# Side-chain replacements in a minibinder against a Methanocella cysteine-rich small domain-containing protein

An arginine on a loop marks the binding site on the target, a cysteine-rich small domain-containing protein from Methanocella. Beside it lies a nonpolar patch built from phenylalanine, valine, methionine and isoleucine. A helical minibinder of 70 residues is modelled against this surface. Every statement about binding here is inferred from computed structures, and nothing has been measured.

Target sequence: MRYYVKNKTLVIKGDFDGISTGINGGRGRVRTVINHEVGKNFNEPDPMQYLDGVADSLAVERPYFGFMTAVHMTNLCIVSDRLVTAFITAGVSNQCHDPGVPGTINILLVIPGRMTEGALSSAIITATEAKAKALFEMGFDFTGTTTDAVAVLTEPRETGICEPPRYEYSGTATEIGQSIYRCVKKGVTEGIKRQHRIGEESALRSRLFVLASGDDGFRWIEFPPEKRGKGACKYYPCHYEGQDCTYCFCPLYPCEDPELGEWIMSSSGCPVWGCKDCTLLHHPEAAKHLTKHPEAPVAELKKIRASNGTQ

Starting binder sequence: DREAIYLEVFKILLKSKKEPDPDPDDTNEVVSLFEDGNKLKEAEKILRDKKVEDEIVQEVLDYFKKKANQ

The two are predicted to dock like this:
């Protein structure tokens, strides 16, 4: 799986077996999922044709699942743990049944593994329960907006050290269901706060990748441009003096490049992509390039590092 | 505490049919006016300049009056 944001569009690339309630949705295999930001006055008579134009402009691989949102793509929340990565844009400005006013909560789940047909369907229920709980905990009296959508995308990882997991069930009684529930509840809550500037931290209009890692499996990472090196965190320099820290939580993880890392068995028995000594995106010119060209392949970034002669 | 007040004002404003997407800058200013001495007339003016419905404006002002008595 690879993801990036370009031209107000989240692009998620892979070879997915999935289900989606959005545009071009249903049950099937897809190469791409896109979530595209539109203006509040969006009123295209053929939204599927419009989104096909966006997909063409981004040269995405087909077939694809599509989504649109009035949420600013800079307010995208990427929430992950060991089992699930959730890509969430969440806004509540259109709770009215007015067909001309877009607003939505879009939930895109990527699960490394396999799911039964029942587990795929049940994951939509689990995600919807988590969304509704987030809204109620914030004190809203509704369970969603008029245009909410969910996608569940599976892609088994070929690690070479174990078989990919297979999930027969995905309700909250299962580990995968608990992971979906936690990630979605967190992402909807924080997504709404970011979109509507609720709280002091949300008022900063932070952008780009918000990755979760911590004691609850979540911790917000802010990428303010002012502190990209020394002073960016208390562990600077974790690799070398002068390193760039913009992509400290690597957006390419797990990149599966054998020159940059390897699959290792964790103490929990789950494979982990080990890349602790990788400095690719700590190279300032590689980080700048990825910021300008978020779709850039790993090989291109490696060439930029080599061309600039830093040892 | 400020986040809780902001959220309650935001939920009230979200009921508007004319302005269903409350401007965060206006919402912040309205909450600041409440916190800076309960300046209800100034808060009301901001909301009415944004064409918020009379009943929604009154609900915000009633919330502020109730909160000020706590």
């Amino acid at each position: 799986m690879r993801y990036y944001v370009k031209n107000k569009t989240l692009v998620i690339k892979g070879d997915f077996d999935g289900i989606s309630t959005g545009i071009n949705g249903g049950r099937g295999r897809v190469r791409t999922v896109i979530n595209h930001e539109v203006g509040k006055n969006f009123n295209e008579p053929d939204p599927m044709q419009y989104l096909d134009g966006v997909a063409d402009s981004l040269a995405v691989e087909r077939p694809y699942f599509g989504f649109m949102t009035a949420v600013h793509m800079t307010n995208l929340c990427i929430v992950s743990d060991r089992l699930v990565t959730a890509f969430i844009t969440a806004g509540v400005s259109n709770q009215c049944h007015d067909p001309g006013v877009p607003g939505t909560i879009n939930i895109l789940l990527v699960i490394p593994g396999r799911m039964t047909e029942g587990a795929l369907s049940s994951a939509i229920i689990t995600a919807t329960e988590a969304k509704a709980k987030a809204l109620f905990e914030m004190g809203f009296d509704f369970t969603g907006t008029t245009t909410d959508a969910v996608a569940v995308l599976t892609e088994p990882r070929e690690t070479g050290i174990c078989e990919p997991p297979r999930y027969e069930y995905s309700g909250t009684a299962t580990e995968i269901g608990q992971s979906i529930y936690r990630c979605v509840k967190k992402g909807v809550t924080e997504g709404i706060k970011r979109q509507h500037r609720i709280g002091e931290e949300s008022a900063l209009r932070s952008r780009l990748f918000v990755l979760a890692s911590g004691d609850d499996g979540f911790r917000w990472i802010e990428f303010p441009p002012e502190k990209r090196g020394k002073g960016a965190c208390k562990y600077y320099p974790c690799h070398y003096e002068g390193q760039d820290c913009t992509y400290c939580f690597c957006p390419l993880y797990p990149c599966e490049d054998p020159e940059l890392g390897e699959w290792i068995m964790s103490s929990s028995g789950c494979p982990v992509w080990g890349c602790k000594d990788c400095t690719l995106l700590h190279h300032p010119e590689a980080a700048k390039h990825l910021t300008k060209h978020p779709e850039a392949p790993v090989a291109e970034l490696k060439k930029i590092r080599a061309s600039n002669g830093t040892q | 505490d400020r986040e809780a007040i902001y959220l309650e004002v935001f939920k009230i404003l979200l009921k508007s049919k004319k302005e269903p997407d409350p401007d965060p800058d206006d919402t912040n200013e309205v909450v600041s006016l409440f916190e800076d001495g309960n300046k209800l007339k100034e808060a009301e003016k901001i909301l009415r300049d944004k064409k918020v419905e009379d009943e929604i404006v009154q609900e915000v002002l009633d919330y502020f009056k109730k909160k000020a008595n706590q």

In the starting design, binder helix 1 lays L7, F10 and L14 across target residues that include V92, M138, F140 and I198. On the same helix, E3 forms a salt bridge with target K193, while Y6 and K11 hydrogen-bond to the target backbone at H196 and G139, respectively. Binder D21, in the following loop, rests against target S93. The arginine, target R197, meets P24 and D25 of binder helix 2. Each mutant is made from the running best and compared with it.

## Helix 4, helix 2 and the face of helix 1

The first mutant carries K65R, and predicted affinity falls sharply. Binder K65 lies on helix 4 and makes no lasting contact with the target, yet with arginine in its place the complex cannot be modelled with confidence. The replacement keeps the positive charge, and the contacts do not explain so large a loss. The starting design remains the running best.

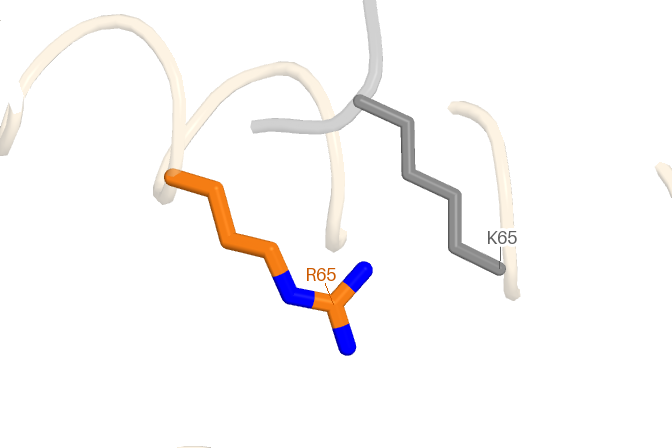
K65R is overlaid on the earlier design's pose, with the old side chain in gray and the new one in orange; target residues, blue in close-ups, are too distant to be drawn here. Dashes in these pictures mark polar contacts in a single prediction; the text goes by what most predictions agree on, which may be fewer bonds.

With T27I and N28H together on helix 2, computed binding goes up. Binder position 27 has no stable target contact as either threonine or isoleucine. At position 28, asparagine only grazes target R197, whereas histidine forms a hydrogen bond to its backbone. That bond may contribute, but so may an indirect effect of isoleucine on the helix, and the two replacements are not tested apart. Both are carried forward.

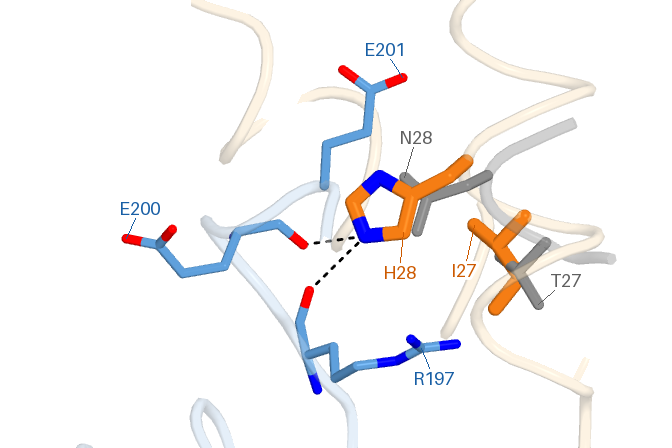
N28H and T27I are shown with target R197, E200 and E201.

Combining L7E and F10V on helix 1 is predicted to be severely damaging. In the running best, binder L7 lies against target M138 and I198, and binder F10 against target V92, F140 and H196. The mutant has no reliable bound arrangement. Glutamate would bring a charge onto a nonpolar surface, where shedding its water is costly, and valine would fill much less space than the aromatic ring. Either could account for the loss, and neither is kept.

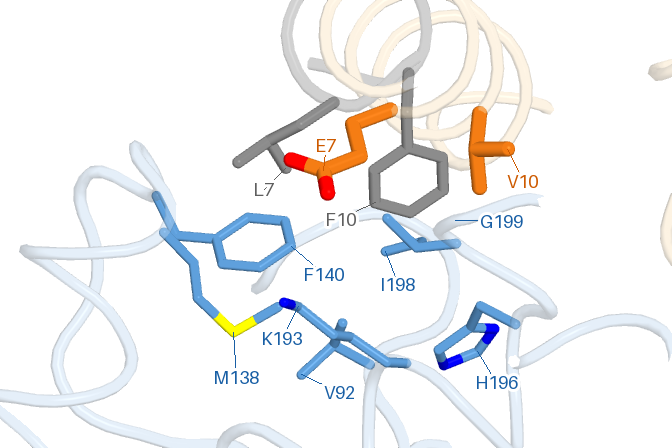
F10V and L7E appear with target residues including V92, M138, F140, H196 and I198.

The next mutant pairs H28E with K51G, and predicted affinity rises. The hydrogen bond from binder H28 to the backbone of target R197 disappears, and E28 only brushes that residue. Binder position 51, in a loop, has no persistent target contact before or after. Direct contacts therefore do not explain the gain. Glutamate may suit the positive charge near R197, or glycine may ease the turn of the loop. Either way, the histidine's hydrogen bond is dispensable in this combination. The running best now carries I27, E28 and G51.

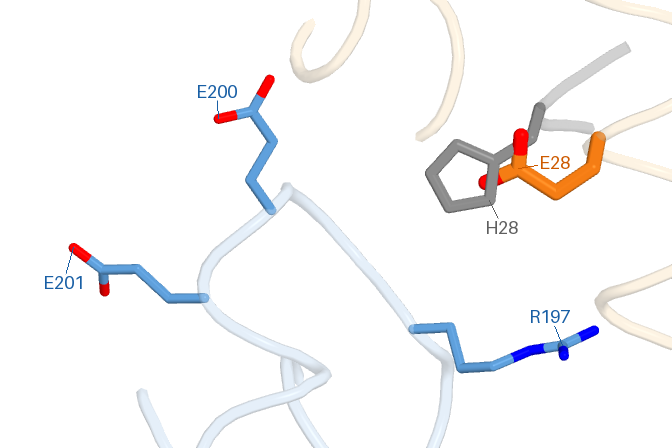
H28E is shown with target R197, E200 and E201.

## Position 7 and the loop after helix 1

When L7M is combined with P22K, computed binding goes down. Binder L7, which in the current running best packs only against target I198, gives way to a longer methionine that also reaches M138 and F140. In the binder loop, K22 lies against target S93, which proline scarcely met. Elsewhere, however, binder E3 loses its salt bridge to target K193, and binder D21 loses both its hydrogen bond and its packing with S93. The added packing seems not to repay these losses, and the mutant is set aside.

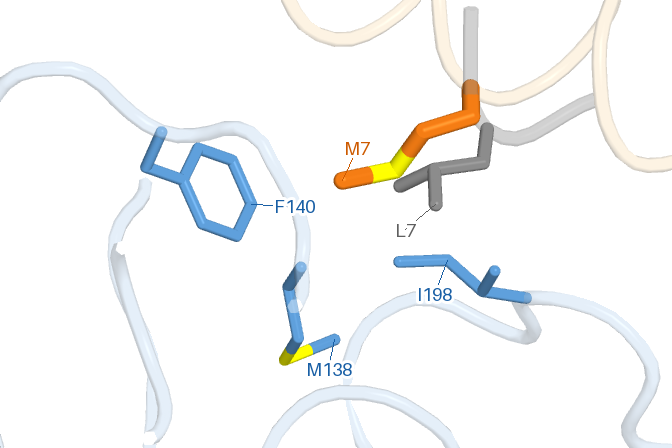
L7M is drawn beside target M138, F140 and I198.

L7F together with P20S makes predicted affinity fall steeply. Like methionine, phenylalanine extends the reach of position 7 from target I198 to M138 and F140. Binder P20 made only glancing contact with target S93, while S20 packs against target N94 and shares a backbone-to-backbone hydrogen bond with it. The salt bridge from binder E3 to target K193 is again lost, as is the packing of binder K11 against target G139. A bulkier residue at position 7 may shift helix 1, although both mutants also remove a loop proline, which could loosen the binder. The running best is unchanged.

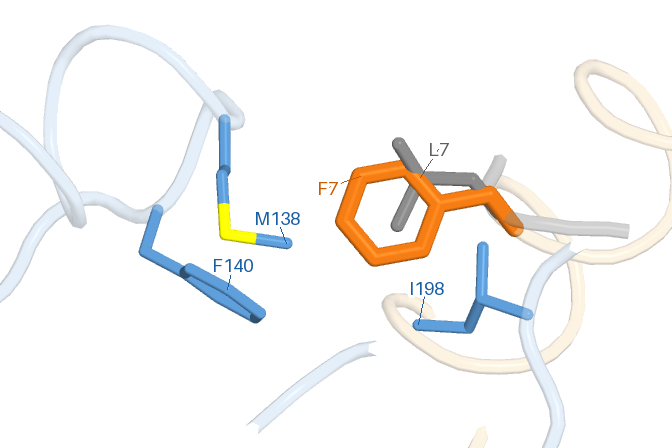
L7F is shown against target M138, F140 and I198.

## The polar rim and the aromatic centre

For the mutant with K11E and P24R, computed binding drops a long way. Beforehand, binder K11 lies along target G139 and F140, and binder P24 sits against target H196 and R197. Afterwards the binder cannot be placed with any certainty. Arginine at position 24 would bring a large positive group close to R197, and glutamate at position 11 would put a negative charge near backbone carbonyls. Both are plausible liabilities, and neither replacement is retained.

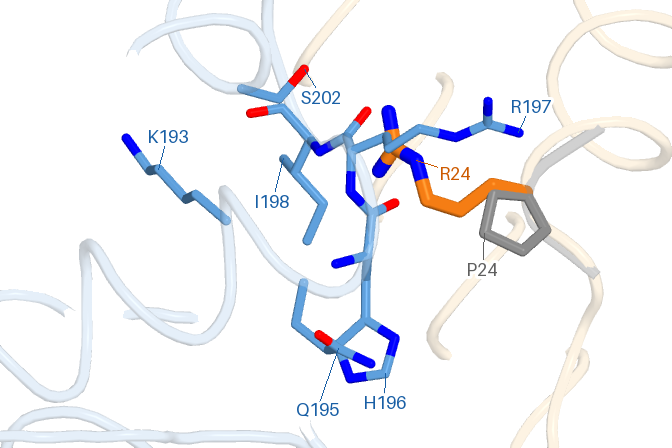
P24R is overlaid on the earlier design's pose, with target residues including Q195, H196, R197 and I198.

The replacements D21Q and D25S are jointly predicted to be highly damaging. In the running best, binder D21 forms a salt bridge with target K40 and hydrogen-bonds to S93, while binder D25 forms a salt bridge with target R197. In the mutant, Q21 merely grazes target N94, and S25 hardly reaches R197. Both new side chains are polar but neutral, which suggests that these basic target residues need a charged partner. The share due to each replacement is unresolved, and both aspartates stay.

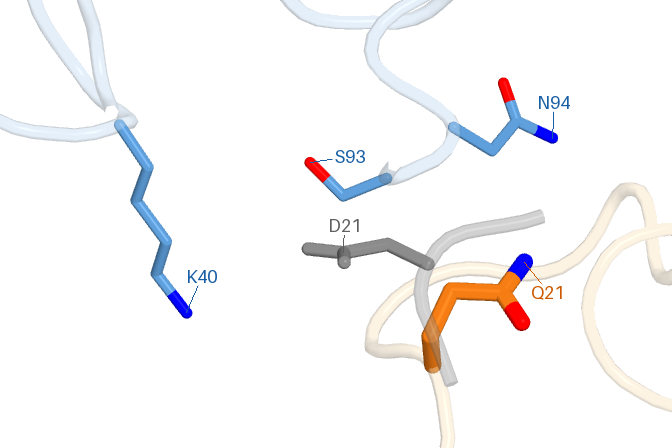
D21Q appears with target K40, S93 and N94.

With F10G alone, predicted affinity falls heavily. The ring of binder F10 spans target V92, F140 and H196, and without it no dependable model of the complex emerges. This single replacement isolates the importance of position 10. Glycine probably leaves a gap in the middle of the interface, and its flexibility may also weaken helix 1. Phenylalanine is retained.

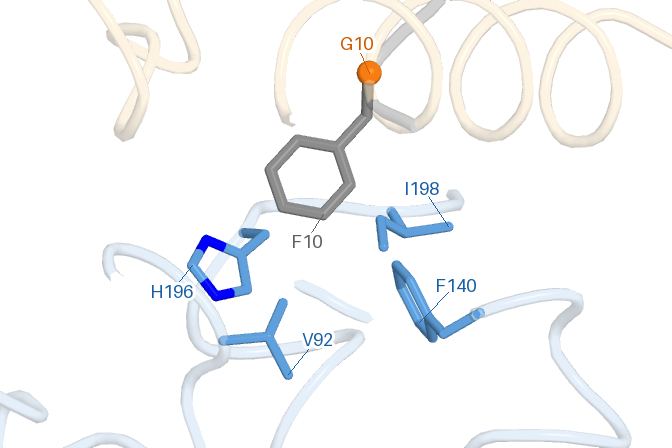
F10G is overlaid on the earlier design's pose, among target V92, F140, H196 and I198.

E19N, in the binder loop, is predicted to be advantageous. Neither glutamate nor asparagine holds a steady contact with the target, so the gain belongs to this replacement but has no direct explanation in its contacts. Removing a negative charge near the binder's own aspartates, or changing the backbone shapes the loop prefers, might help position D21. N19 joins the running best.

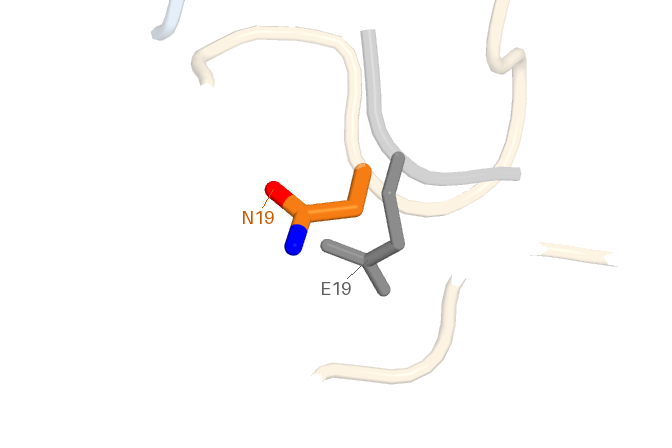
E19N is shown with no target residue near enough to be drawn.

## Helix 1 and the salt bridges

Computed binding goes down markedly with L14A and D21E. Binder L14 covers target V92, S93 and F140, whereas alanine only skims Q95. Binder E21 still packs against target S93, but lacks the aspartate's salt bridge to K40, hydrogen bond to S93 and packing against Q95. Binder L7 regains contact with target M138, without rescuing the mutant. Because glutamate keeps the charge, the lost polar contacts suggest that side-chain length matters at position 21, though the missing leucine may explain much of the outcome. Neither replacement is carried forward.

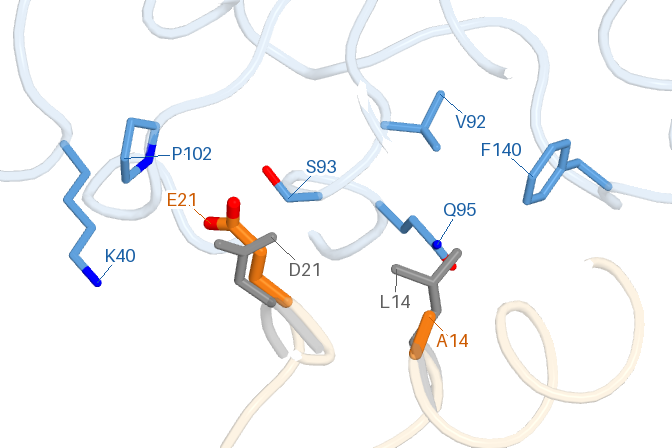
D21E and L14A are drawn with target residues including K40, V92, S93, Q95 and F140.

A mutant bearing E3Q and D25F shows a large fall in predicted affinity. Binder Q3 keeps the glutamate's packing against target I198 and G199 but loses the salt bridge to K193. Binder F25 makes only marginal contact with target R197, in place of the aspartate's salt bridge. An aromatic ring can stack on an arginine, but little sign of that appears here. The lost charge pairs are the likely cause, and the running best keeps E3 and D25.

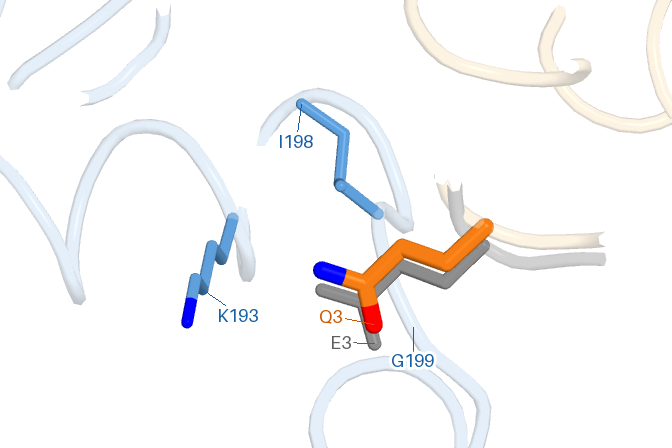
E3Q is shown beside target K193, I198 and G199.

On its own, L7A is predicted to be damaging. Binder L7 packs against target I198, which alanine scarcely reaches, and binder E3 also loses its packing there. The penalty is smaller than for F10G, consistent with a supporting role for position 7. Taken with the methionine and phenylalanine mutants, this suggests that leucine is about the size that the position accommodates best, and it stays.

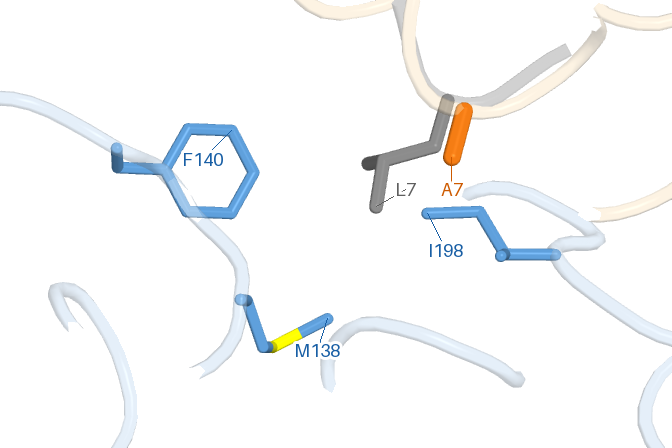
L7A appears with target M138, F140 and I198.

E3T with F10L brings computed binding down. The short, neutral threonine at binder position 3 forms no salt bridge with target K193 and only brushes I198 and G199. Binder L10 still meets target H196 and I198, but gives up the ring's contacts with V92 and F140. The loss is milder than in the mutants with valine or glycine here, perhaps because leucine fills more of the ring's space. The effects of the two replacements cannot be separated, and neither is adopted.

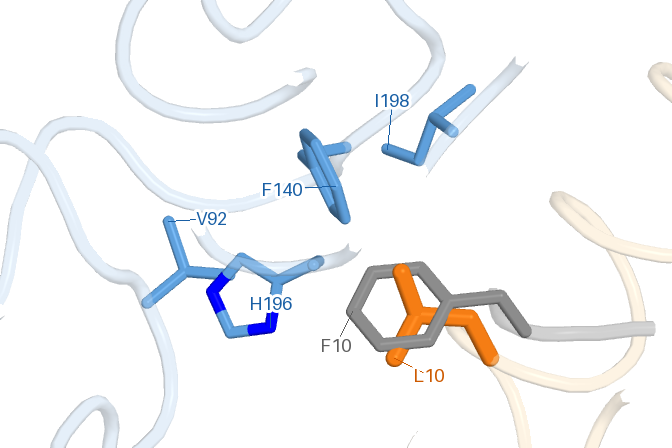
F10L is drawn among target V92, F140, H196 and I198.

When K11E accompanies D21N, predicted affinity falls by a wide margin. Binder E11 still lies against target G139 and F140, but unlike lysine it cannot donate hydrogen bonds to the backbone of M138 and G139. Binder N21 stays against target S93, yet loses the hydrogen bond to it, the salt bridge to K40 and the packing against Q95. Both positions keep some packing while losing their polar bonds, which suggests that shape alone is insufficient. The running best does not change.

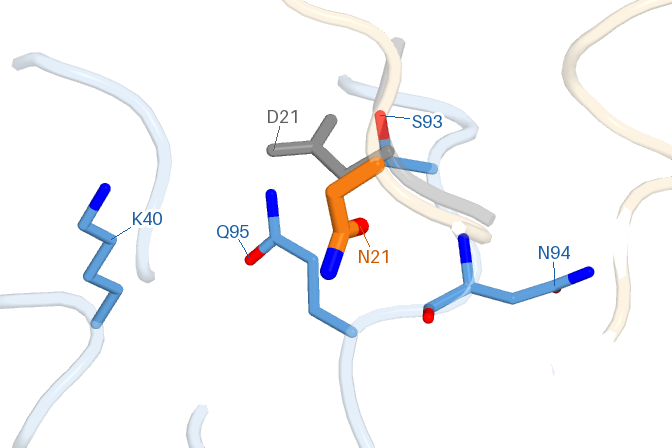
D21N is shown with target K40, S93, N94 and Q95.

## The whole interface

The best design overall is the running best established by E19N. It differs from the start by E19N, T27I, N28E and K51G. Its predicted affinity is far higher than that of the starting design, and its interface is modelled with confidence.

Final binder sequence: DREAIYLEVFKILLKSKKNPDPDPDDIEEVVSLFEDGNKLKEAEKILRDKGVEDEIVQEVLDYFKKKANQ

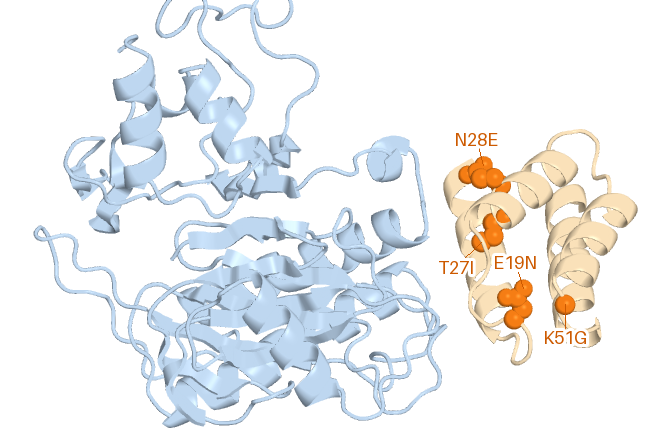
The whole final complex is shown with the target in pale blue, the binder in pale orange and the side chains that differ from the start as orange spheres.

Against this target, the predictions favor a helix with a closely fitted nonpolar face: an aromatic ring at binder position 10 against target V92, F140, H196 and I198, flanked by leucines at positions 7 and 14. They also favor hydrogen-bond donors facing the target backbone, supplied by binder K11 at M138 and G139. Binder Y6 bonds to the backbone of target H196, although it is never varied.

Around that centre, the favored designs meet basic target residues with acidic side chains, pairing binder E3 with target K193, D21 with K40, and D25 with R197, where binder P24 also packs. The evidence for these positions comes from double mutants, so their individual weights are uncertain.

The predictions argue against shrinking the nonpolar side chains, enlarging position 7 while removing a loop proline, neutralizing the acidic partners or reversing the charge at position 11. The computed gains come from positions with little or no target contact, though K65R shows that such positions are not automatically safe. What the predictions favor is a binder that keeps its nonpolar centre and salt bridges intact, with N19, I27, E28 and G51 outside them.